Student: The target is a DUF1330 domain-containing protein, with this sequence: MSAYVVFTRESTSDAEQMAQYAEKAPLAREGRDLTPLAFYGKFEVLEGSDIEGAVILRFPDMAAAREWYNSPEYQDALQHRLKGANYRVFIIEGLKETV

The starting antibody Fv is: VH: EVQLQQSGTVLARPGTSVKMSCKASGYVFNWDTVHWVKQRPGQGLEWIGSIFLALNYTNYKQKFKGKAKLTAVTSASTAYMEVNSLTNEDSAVYYCTRILYAYYQGYWGQGTLVTVSA VL: DIQMTQTTSSLSASLGDRVTIGCRASQDISKYLNWYQQKPDGAVRLLIYYASRLSSGVPSRFSGSGSGTHFSLTISNLEQEDIGTYFCHQDLSPPKTFGSGTKLEIK

Predicted starting complex, target first:
């Protein structure tokens, strides 16, 4: 079953830190079966607090998503995102695809 | 086909500004960072700064803050660099470059030659 | 700022040789080190990124190694097309500095 990592950016406090995150994060995507489904596209908040943007990434399964998140390359990049912005980030398991 | 296409040669006078472009071609997700690099004649490579195309996040080498301005038009996959208050020291070839990690490849534009003369 | 040192500015070698180019960082940059080749006509291409990962389309006779502060680029079985200038580049943090380059010539 596929897994999805969903990011919502709620606020940005340091754009230079976010730039460093954006430079480093792609290195962690190398060699992984990772598909961007939405990447800071146009959005509309229907309910709840405002956001500044959102990203949806698809992985082959929950384990692949966790491995990417915990990779040394991503963890290095992540330090900049944590300093630069407030996000909510979670992994959700997708539905089983029936053949 | 060329992945990064840069704008043409510029002949400029001191004290003016130049704006050059770097267009990413092919299938582009706009999730990569574009870097700008300066090379004066007979010199090595000097990093100017970078821009994340999706959100226009920038970083600059300190000496280029206020001298160079990086912008992007995300929908056109095009990065721009404007260099102001031109002097002879700004005469150089300016490259744009990026790494597409999903494709294990790096790309350099062909360079934009800027010549500043009185 | 992180200083990148290439102590050899020029190198002369024969076809078929094995050539090693060194690069030293002034502080620990982990594996955030790229190698670029600039041809005599000015064209630049990425050879190696993340210290040892070969860019797609680059011949396997190119290899990179190192971590921390000491890095090397190795060209096995040198060919005429390998003439050019080789730059290391730290990709850990801004400013993303380059080494001064090592010019490779065929004797």
């Amino acid at each position: 079953m596929s897994a999805y990592v969903v990011f919502t950016r709620e606020s940005t406090s340091d754009a230079e830190q976010m730039a460093q995150y954006a430079e480093k994060a792609p290195l962690a995507r190398e060699g992984r079966d990772l598909t961007p489904l939405a990447f800071y596209g146009k959005f509309e908040v229907l309910e709840g607090s405002d956001i500044e943007g959102a990203v949806i990434l698809r992985f082959p399964d929950m384990a692949a998503a966790r491995e990417w998140y915990n990779s040394p390359e991503y963890q290095d990049a992540l330090q900049h995102r944590l300093k630069g912005a407030n996000y909510r980030v979670f992994i959700i398991e997708g539905l089983k695809e029936t053949v | 086909e060329v992945q990064l296409q840069q704008s043409g040669t510029v002949l400029a006078r001191p004290g003016t500004s130049v704006k050059m472009s770097c267009k990413a071609s092919g299938y582009v997700f706009n999730w990569d960072t574009v870097h700008w690099v300066k090379q004066r004649p007979g010199q090595g490579l000097e990093w100017i700064g970078s821009i994340f195309l999706a959100l226009n996040y920038t970083n600059y080498k300190q000496k280029f803050k206020g001298k160079a301005k990086l912008t992007a038009v995300t929908s056109a996959s095009t990065a721009y660099m404007e260099v102001n208050s031109l002097t002879n020291e700004d005469s150089a070839v300016y490259y744009c470059t990026r790494i597409l990690y999903a494709y294990y490849q790096g790309y350099w534009g062909q360079g934009t030659l800027v010549t500043v003369s009185a | 700022d992180i200083q990148m040192t290439q102590t050899t500015s020029s190198l002369s070698a024969s076809l078929g040789d094995r050539v090693t180019i060194g690069c030293r960082a002034s502080q620990d940059i982990s594996k955030y080190l790229n190698w670029y080749q600039q041809k005599p006509d000015g064209a630049v291409r990425l050879l190696i990124y993340y210290a040892s990962r070969l860019s797609s389309g680059v011949p396997s006779r190119f290899s990179g190694s190192g971590s921390g502060t000491h890095f090397s680029l190795t060209i096995s079985n040198l060919e005429q097309e390998d003439i050019g200038t080789y730059f290391c580049h730290q990709d850990l943090s801004p400013p993303k500095t380059f080494g001064s380059g090592t010019k490779l010539e065929i004797k």

How does it sit?

Tutor: The structures and outcomes here are all computed predictions, with no binding measurements behind them. HC and LC mark the antibody's heavy and light chains, each numbered sequentially; residues without a chain label are the target's.

HC Trp31 lies against Arg29, Leu34, Pro36 and Phe39, and HC Phe52 against Ala22 and Phe39. LC Tyr49 and LC Tyr50 cover Leu27. Salt bridges join LC Lys96 to Glu23, and LC Arg53 to Glu30 and Glu73.

Student: What happens with HC Phe52→Leu and LC Tyr32→Lys?

Tutor: The pair ranks lower. The leucine still reaches Ala22 and Phe39, while the lysine trades a hydrogen bond to Asp76 for contact with Leu27 and a salt bridge to Glu73. Nearby, LC Tyr49 loses its bond to Glu30 and LC Tyr50 leaves Leu27, which may outweigh the gains.

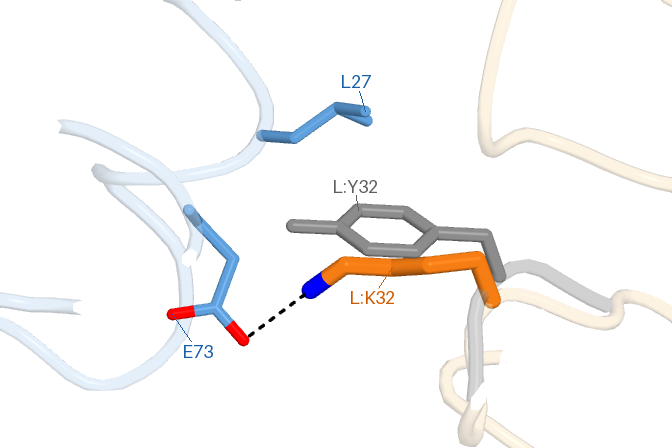
LC Tyr32→Lys near Leu27 and Glu73, with the old side chain gray, the new one orange and target residues blue. Dashes in these pictures mark polar contacts in a single prediction; the text goes by what most predictions agree on, which may be fewer bonds.

Student: And HC Trp31→Ile with LC Ser93→Glu?

Tutor: The ranking hardly moves. The smaller isoleucine keeps only Phe39, and the glutamate just grazes Gln20. The tryptophan's wider reach seems dispensable in this pose.

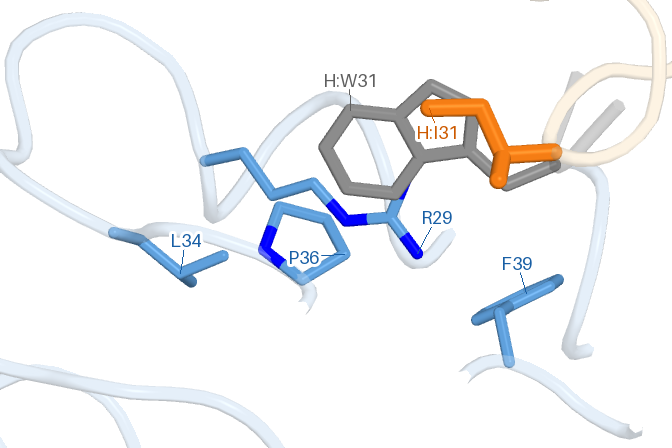
HC Trp31→Ile beside Arg29, Leu34, Pro36 and Phe39.

Student: What about HC Phe52→Val with LC Pro94→Leu?

Tutor: The modelled interface deteriorates sharply. Valine meets Ala19 instead of Ala22 and Phe39, and the leucine loses proline's contact with Gln20. Removing a broad ring or loosening a proline-stiffened loop could each be responsible.

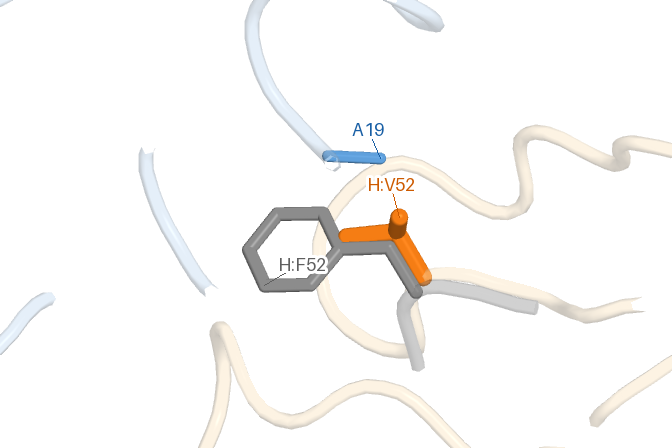
HC Phe52→Val beside Ala19.

Student: How do HC Leu55→Ile and LC Tyr32→Ala fare?

Tutor: They rank far lower. The original residues touch Tyr40 and hydrogen-bond to Asp76, respectively, but the variant cannot be placed reliably on the target, so its contacts offer no explanation.

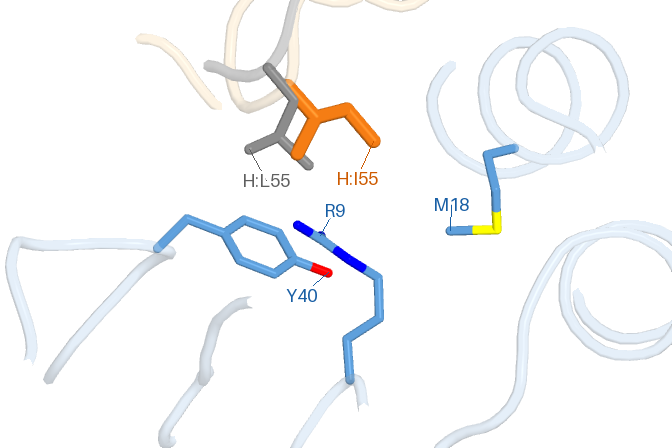
HC Leu55→Ile overlaid on the earlier pose, near Arg9, Met18 and Tyr40.

Student: What does HC Leu100→Met do?

Tutor: Predicted binding is about the same. Neither side chain at this CDR-H3 position engages the target steadily, which may explain the tolerance.

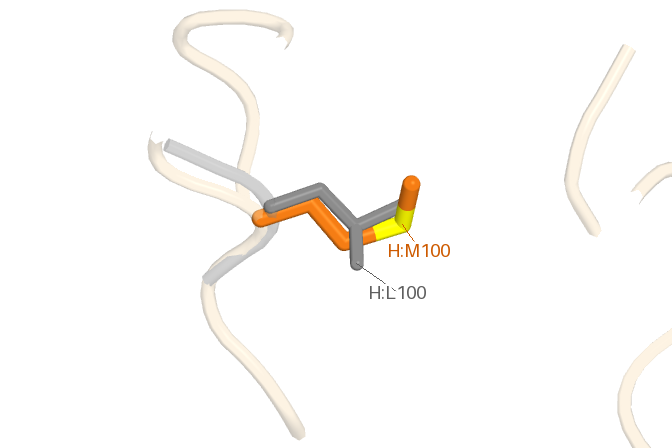
HC Leu100→Met, with no target residue close enough to show.

Student: And LC Ser93→Glu alone?

Tutor: It ranks level with the starting design. Serine skims Gln20 and Lys24, and glutamate only Gln20, so the added charge finds no firm partner.

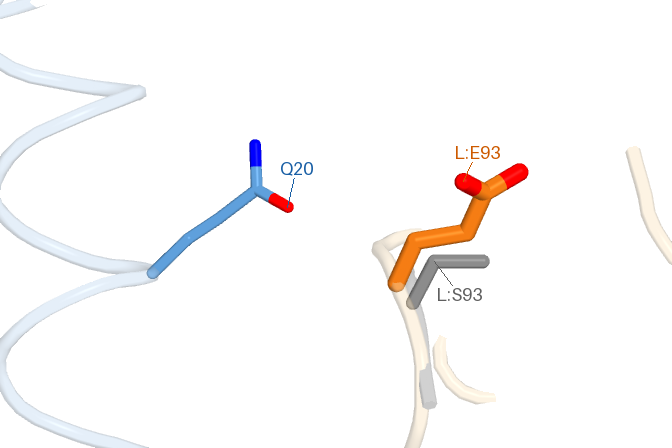
LC Ser93→Glu beside Gln20.

Student: What comes of HC Trp31→Phe with LC Lys96→Tyr?

Tutor: There is no clear change in rank. Phenylalanine retains only Phe39. The tyrosine rests against Glu23 and hydrogen-bonds to it, perhaps compensating for the lost salt bridge. The starting sequence remains the working design.

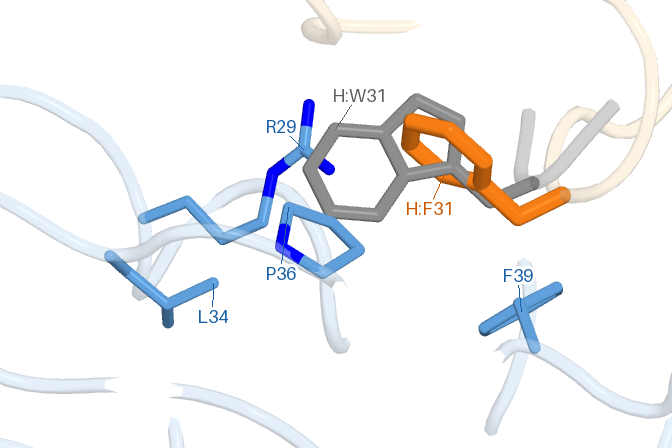
HC Trp31→Phe beside Arg29, Leu34, Pro36 and Phe39.

Student: What about HC Leu55→Ile alone?

Tutor: It is predicted to improve binding, and becomes the working design. The pose shifts, with isoleucine against Ala15 rather than Tyr40. HC Trp31 leaves Arg29, Leu34 and Pro36 for Ala22 and Tyr40, and HC Phe52 gains Ala19. These small helical alanines plausibly let bulky side chains settle close. The result also points to LC Tyr32→Ala as the trouble in the earlier pairing.

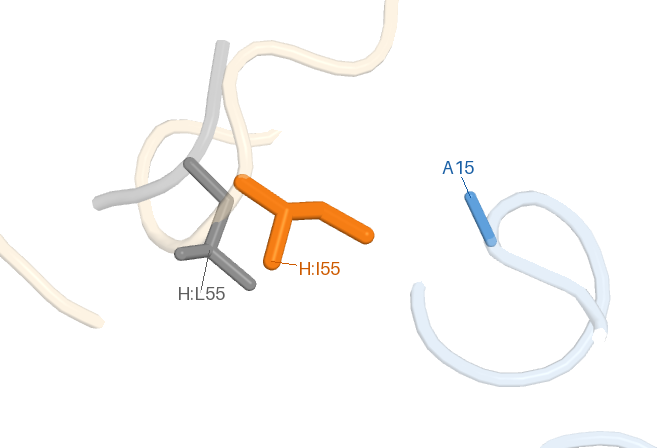
HC Leu55→Ile beside Ala15.

Student: How about LC Tyr50→Ser with LC Leu92→His?

Tutor: That variant is predicted to bind much more weakly. The tyrosine spans Leu27 and Glu73, whereas serine scarcely reaches Leu27. The histidine lacks leucine's backbone hydrogen bond to Lys24, and LC Arg53 loses its bridge to Glu73. Either substitution could contribute.

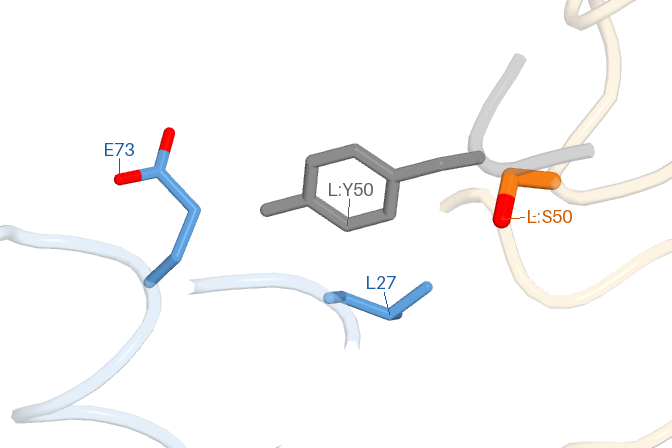
LC Tyr50→Ser beside Leu27 and Glu73.

Student: And LC Arg53→Leu?

Tutor: It ranks far lower. Arginine forms salt bridges with Glu30 and Glu73 and a hydrogen bond to the Leu27 backbone; leucine merely leans on Glu30. As a lone substitution, it strongly suggests that this acidic patch favors a positive hydrogen-bond donor.

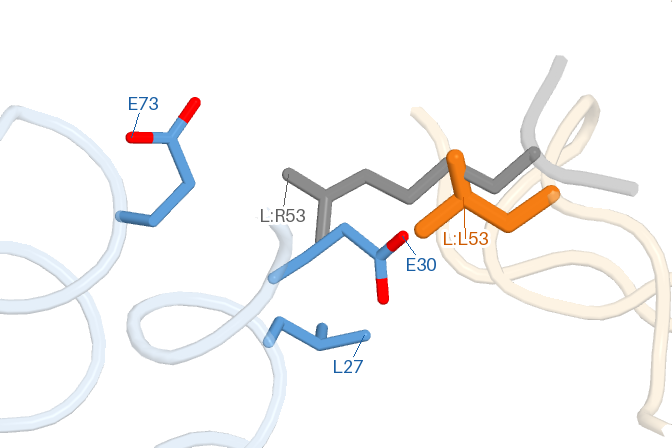
LC Arg53→Leu beside Leu27, Glu30 and Glu73.

Student: What follows from HC Phe29→Asn with LC Ser93→Glu?

Tutor: The modelled interface improves, and both join the working design. The phenylalanine has no stable contact in the shifted pose, whereas asparagine meets Phe39. The glutamate still only brushes Gln20. That makes asparagine the likelier contributor, though no step tests it alone.

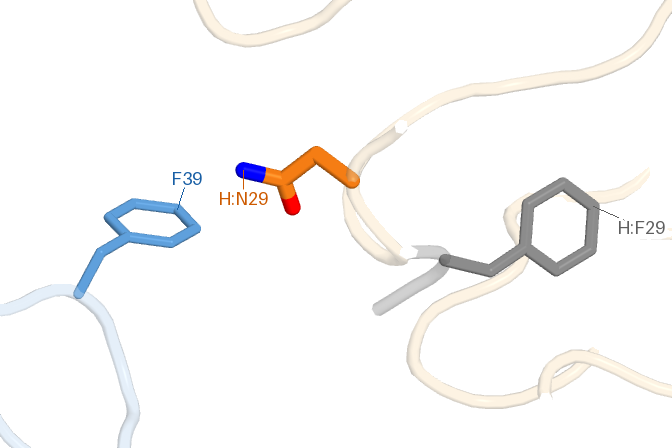
HC Phe29→Asn beside Phe39.

Student: What about HC Tyr101→Ser with LC Tyr50→Lys?

Tutor: Together they are predicted to impair binding severely. The serine gives up Pro26 but touches Phe39 and makes backbone-mediated hydrogen bonds with Ala22 and Arg29. The lysine hardly reaches Leu27 or Glu73, and the links from LC Arg53 to Glu30 and LC Leu92 to Lys24 break. The light-chain losses may dominate.

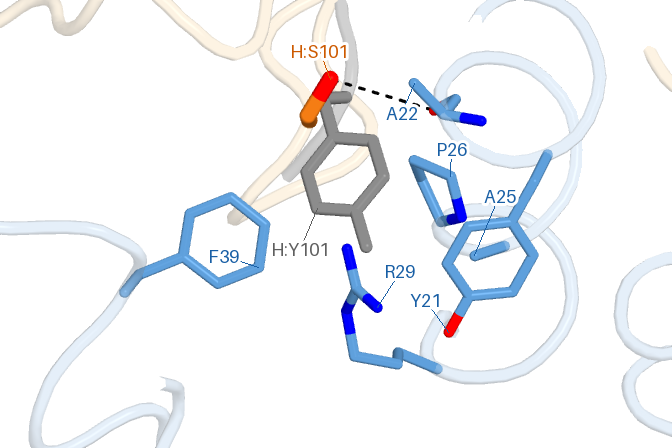
HC Tyr101→Ser among target residues including Ala22, Pro26, Arg29 and Phe39.

Student: And HC Asn59→Gln with LC Tyr49→Arg?

Tutor: This step ranks lower. The longer glutamine loses asparagine's hydrogen bond to Glu16. The arginine keeps neither tyrosine's contact with Leu27 nor its bond to Glu30, so positive charge near this patch apparently needs suitable geometry too.

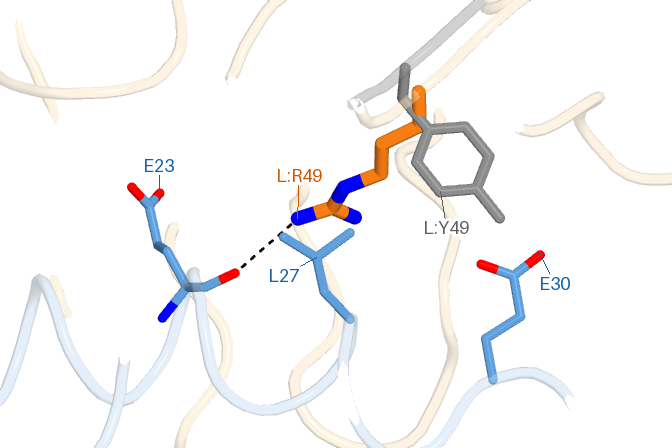
LC Tyr49→Arg with Glu23, Leu27 and Glu30.

Student: What do HC Ile55→Leu and HC Ile99→Pro do?

Tutor: The variant is predicted to bind more tightly, and both are carried forward. The restored leucine keeps Ala15 and adds Met18. Proline only grazes Glu23, where isoleucine has no lasting contact, and HC Tyr101 eases off Pro26. Better hydrophobic packing or a stiffer CDR-H3 could explain the gain; this step cannot separate them.

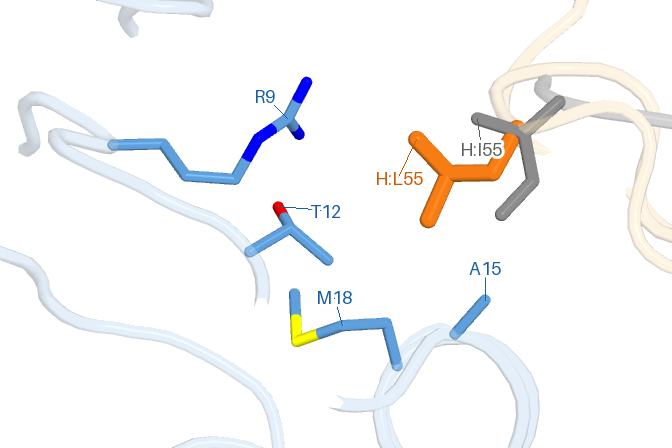
HC Ile55→Leu beside Arg9, Thr12, Ala15 and Met18.

Student: How does HC Phe52→Val fare with LC Tyr50→Arg?

Tutor: It ranks far lower, and no dependable pose emerges. In the working design the phenylalanine covers Met18, Ala19 and Ala22, and the tyrosine covers Leu27 and Glu73. Losing both rings plausibly removes support from both chains.

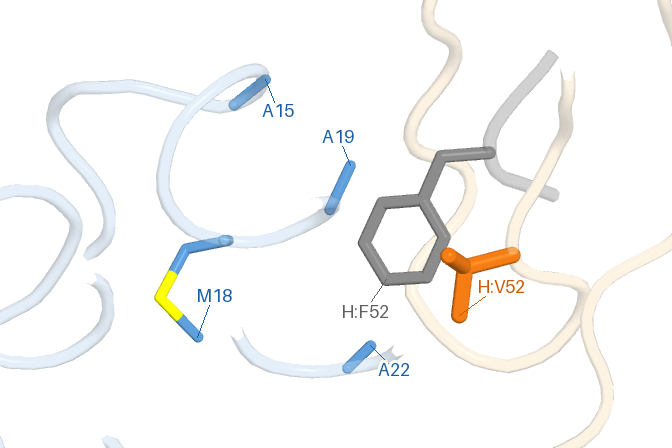
HC Phe52→Val with Ala15, Met18, Ala19 and Ala22.

Student: And HC Ala102→Val?

Tutor: Predicted binding is essentially unchanged, so alanine stays. It skims Pro26, while valine reaches Pro36 and Phe39 and bonds to Arg29 through its backbone. HC Tyr101 also gains contacts as HC Thr33 loses Glu23. The contacts do not explain why no benefit follows.

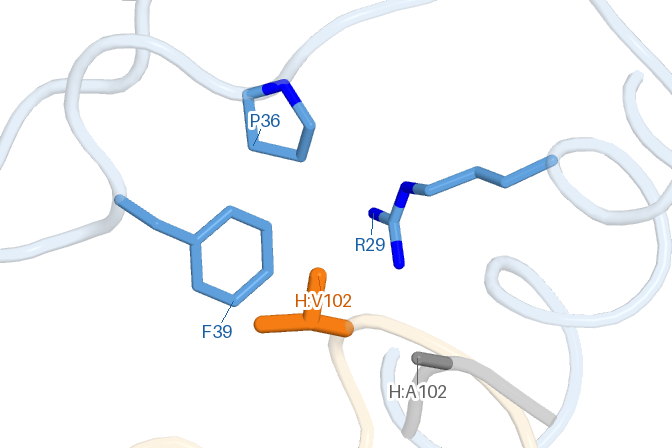
HC Ala102→Val beside Arg29, Pro36 and Phe39.

Student: What about HC Tyr101→Phe?

Tutor: It ranks about the same and is not kept. Tyrosine lightly touches Pro26 and Arg29; phenylalanine rests on Phe39, its backbone bonding to Arg29. The hydroxyl seems to matter little.

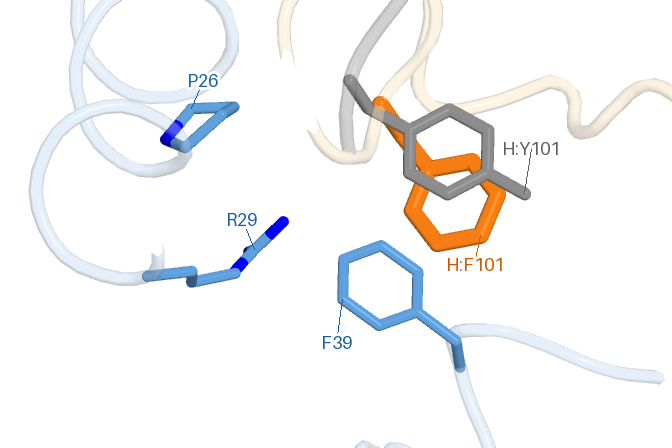
HC Tyr101→Phe beside Pro26, Arg29 and Phe39.

Student: Which design is best overall?

Tutor: The one carrying HC Phe29→Asn, HC Ile99→Pro and LC Ser93→Glu, with HC Leu55 restored. It ranks far higher than the start, and its interface is confidently predicted: VH: EVQLQQSGTVLARPGTSVKMSCKASGYVNNWDTVHWVKQRPGQGLEWIGSIFLALNYTNYKQKFKGKAKLTAVTSASTAYMEVNSLTNEDSAVYYCTRPLYAYYQGYWGQGTLVTVSA VL: DIQMTQTTSSLSASLGDRVTIGCRASQDISKYLNWYQQKPDGAVRLLIYYASRLSSGVPSRFSGSGSGTHFSLTISNLEQEDIGTYFCHQDLEPPKTFGSGTKLEIK

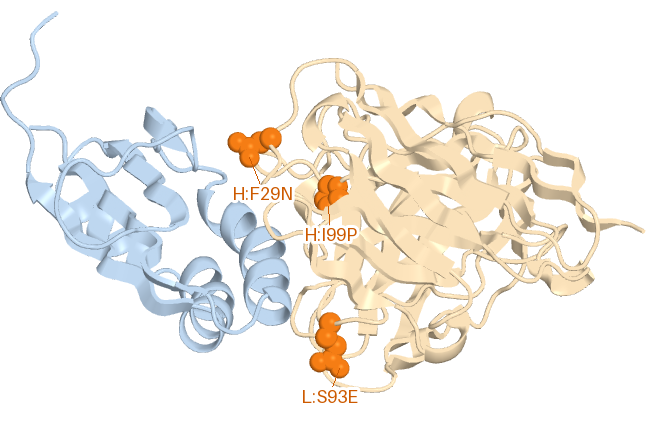
The final complex, with the target pale blue, the binder pale orange and side chains that differ from the start as orange spheres.

Student: What does this target want from a binder?

Tutor: The predictions favor hydrophobic cover along the helix from Ala15 to Ala22, supplied by HC Leu55, HC Phe52 and HC Trp31. The tryptophan also reaches Phe39 and Tyr40, and smaller replacements for it are tested only on the starting design. Around Leu27 they favor the aromatic rings of LC Tyr32, LC Tyr49 and LC Tyr50.

For the glutamates, they favor well-placed positive charges or hydrogen-bond donors: most clearly LC Arg53 for Glu30 and Glu73, along with LC Lys96 and HC His35 for Glu23, and HC Tyr57 for Glu16.

They disfavor a hydrophobic replacement for LC Arg53. Shrinking HC Phe52, or exchanging those light-chain tyrosines for small or positive residues, also looks costly, though that evidence comes from paired substitutions. Extra contacts from CDR-H3 do not by themselves improve predicted binding.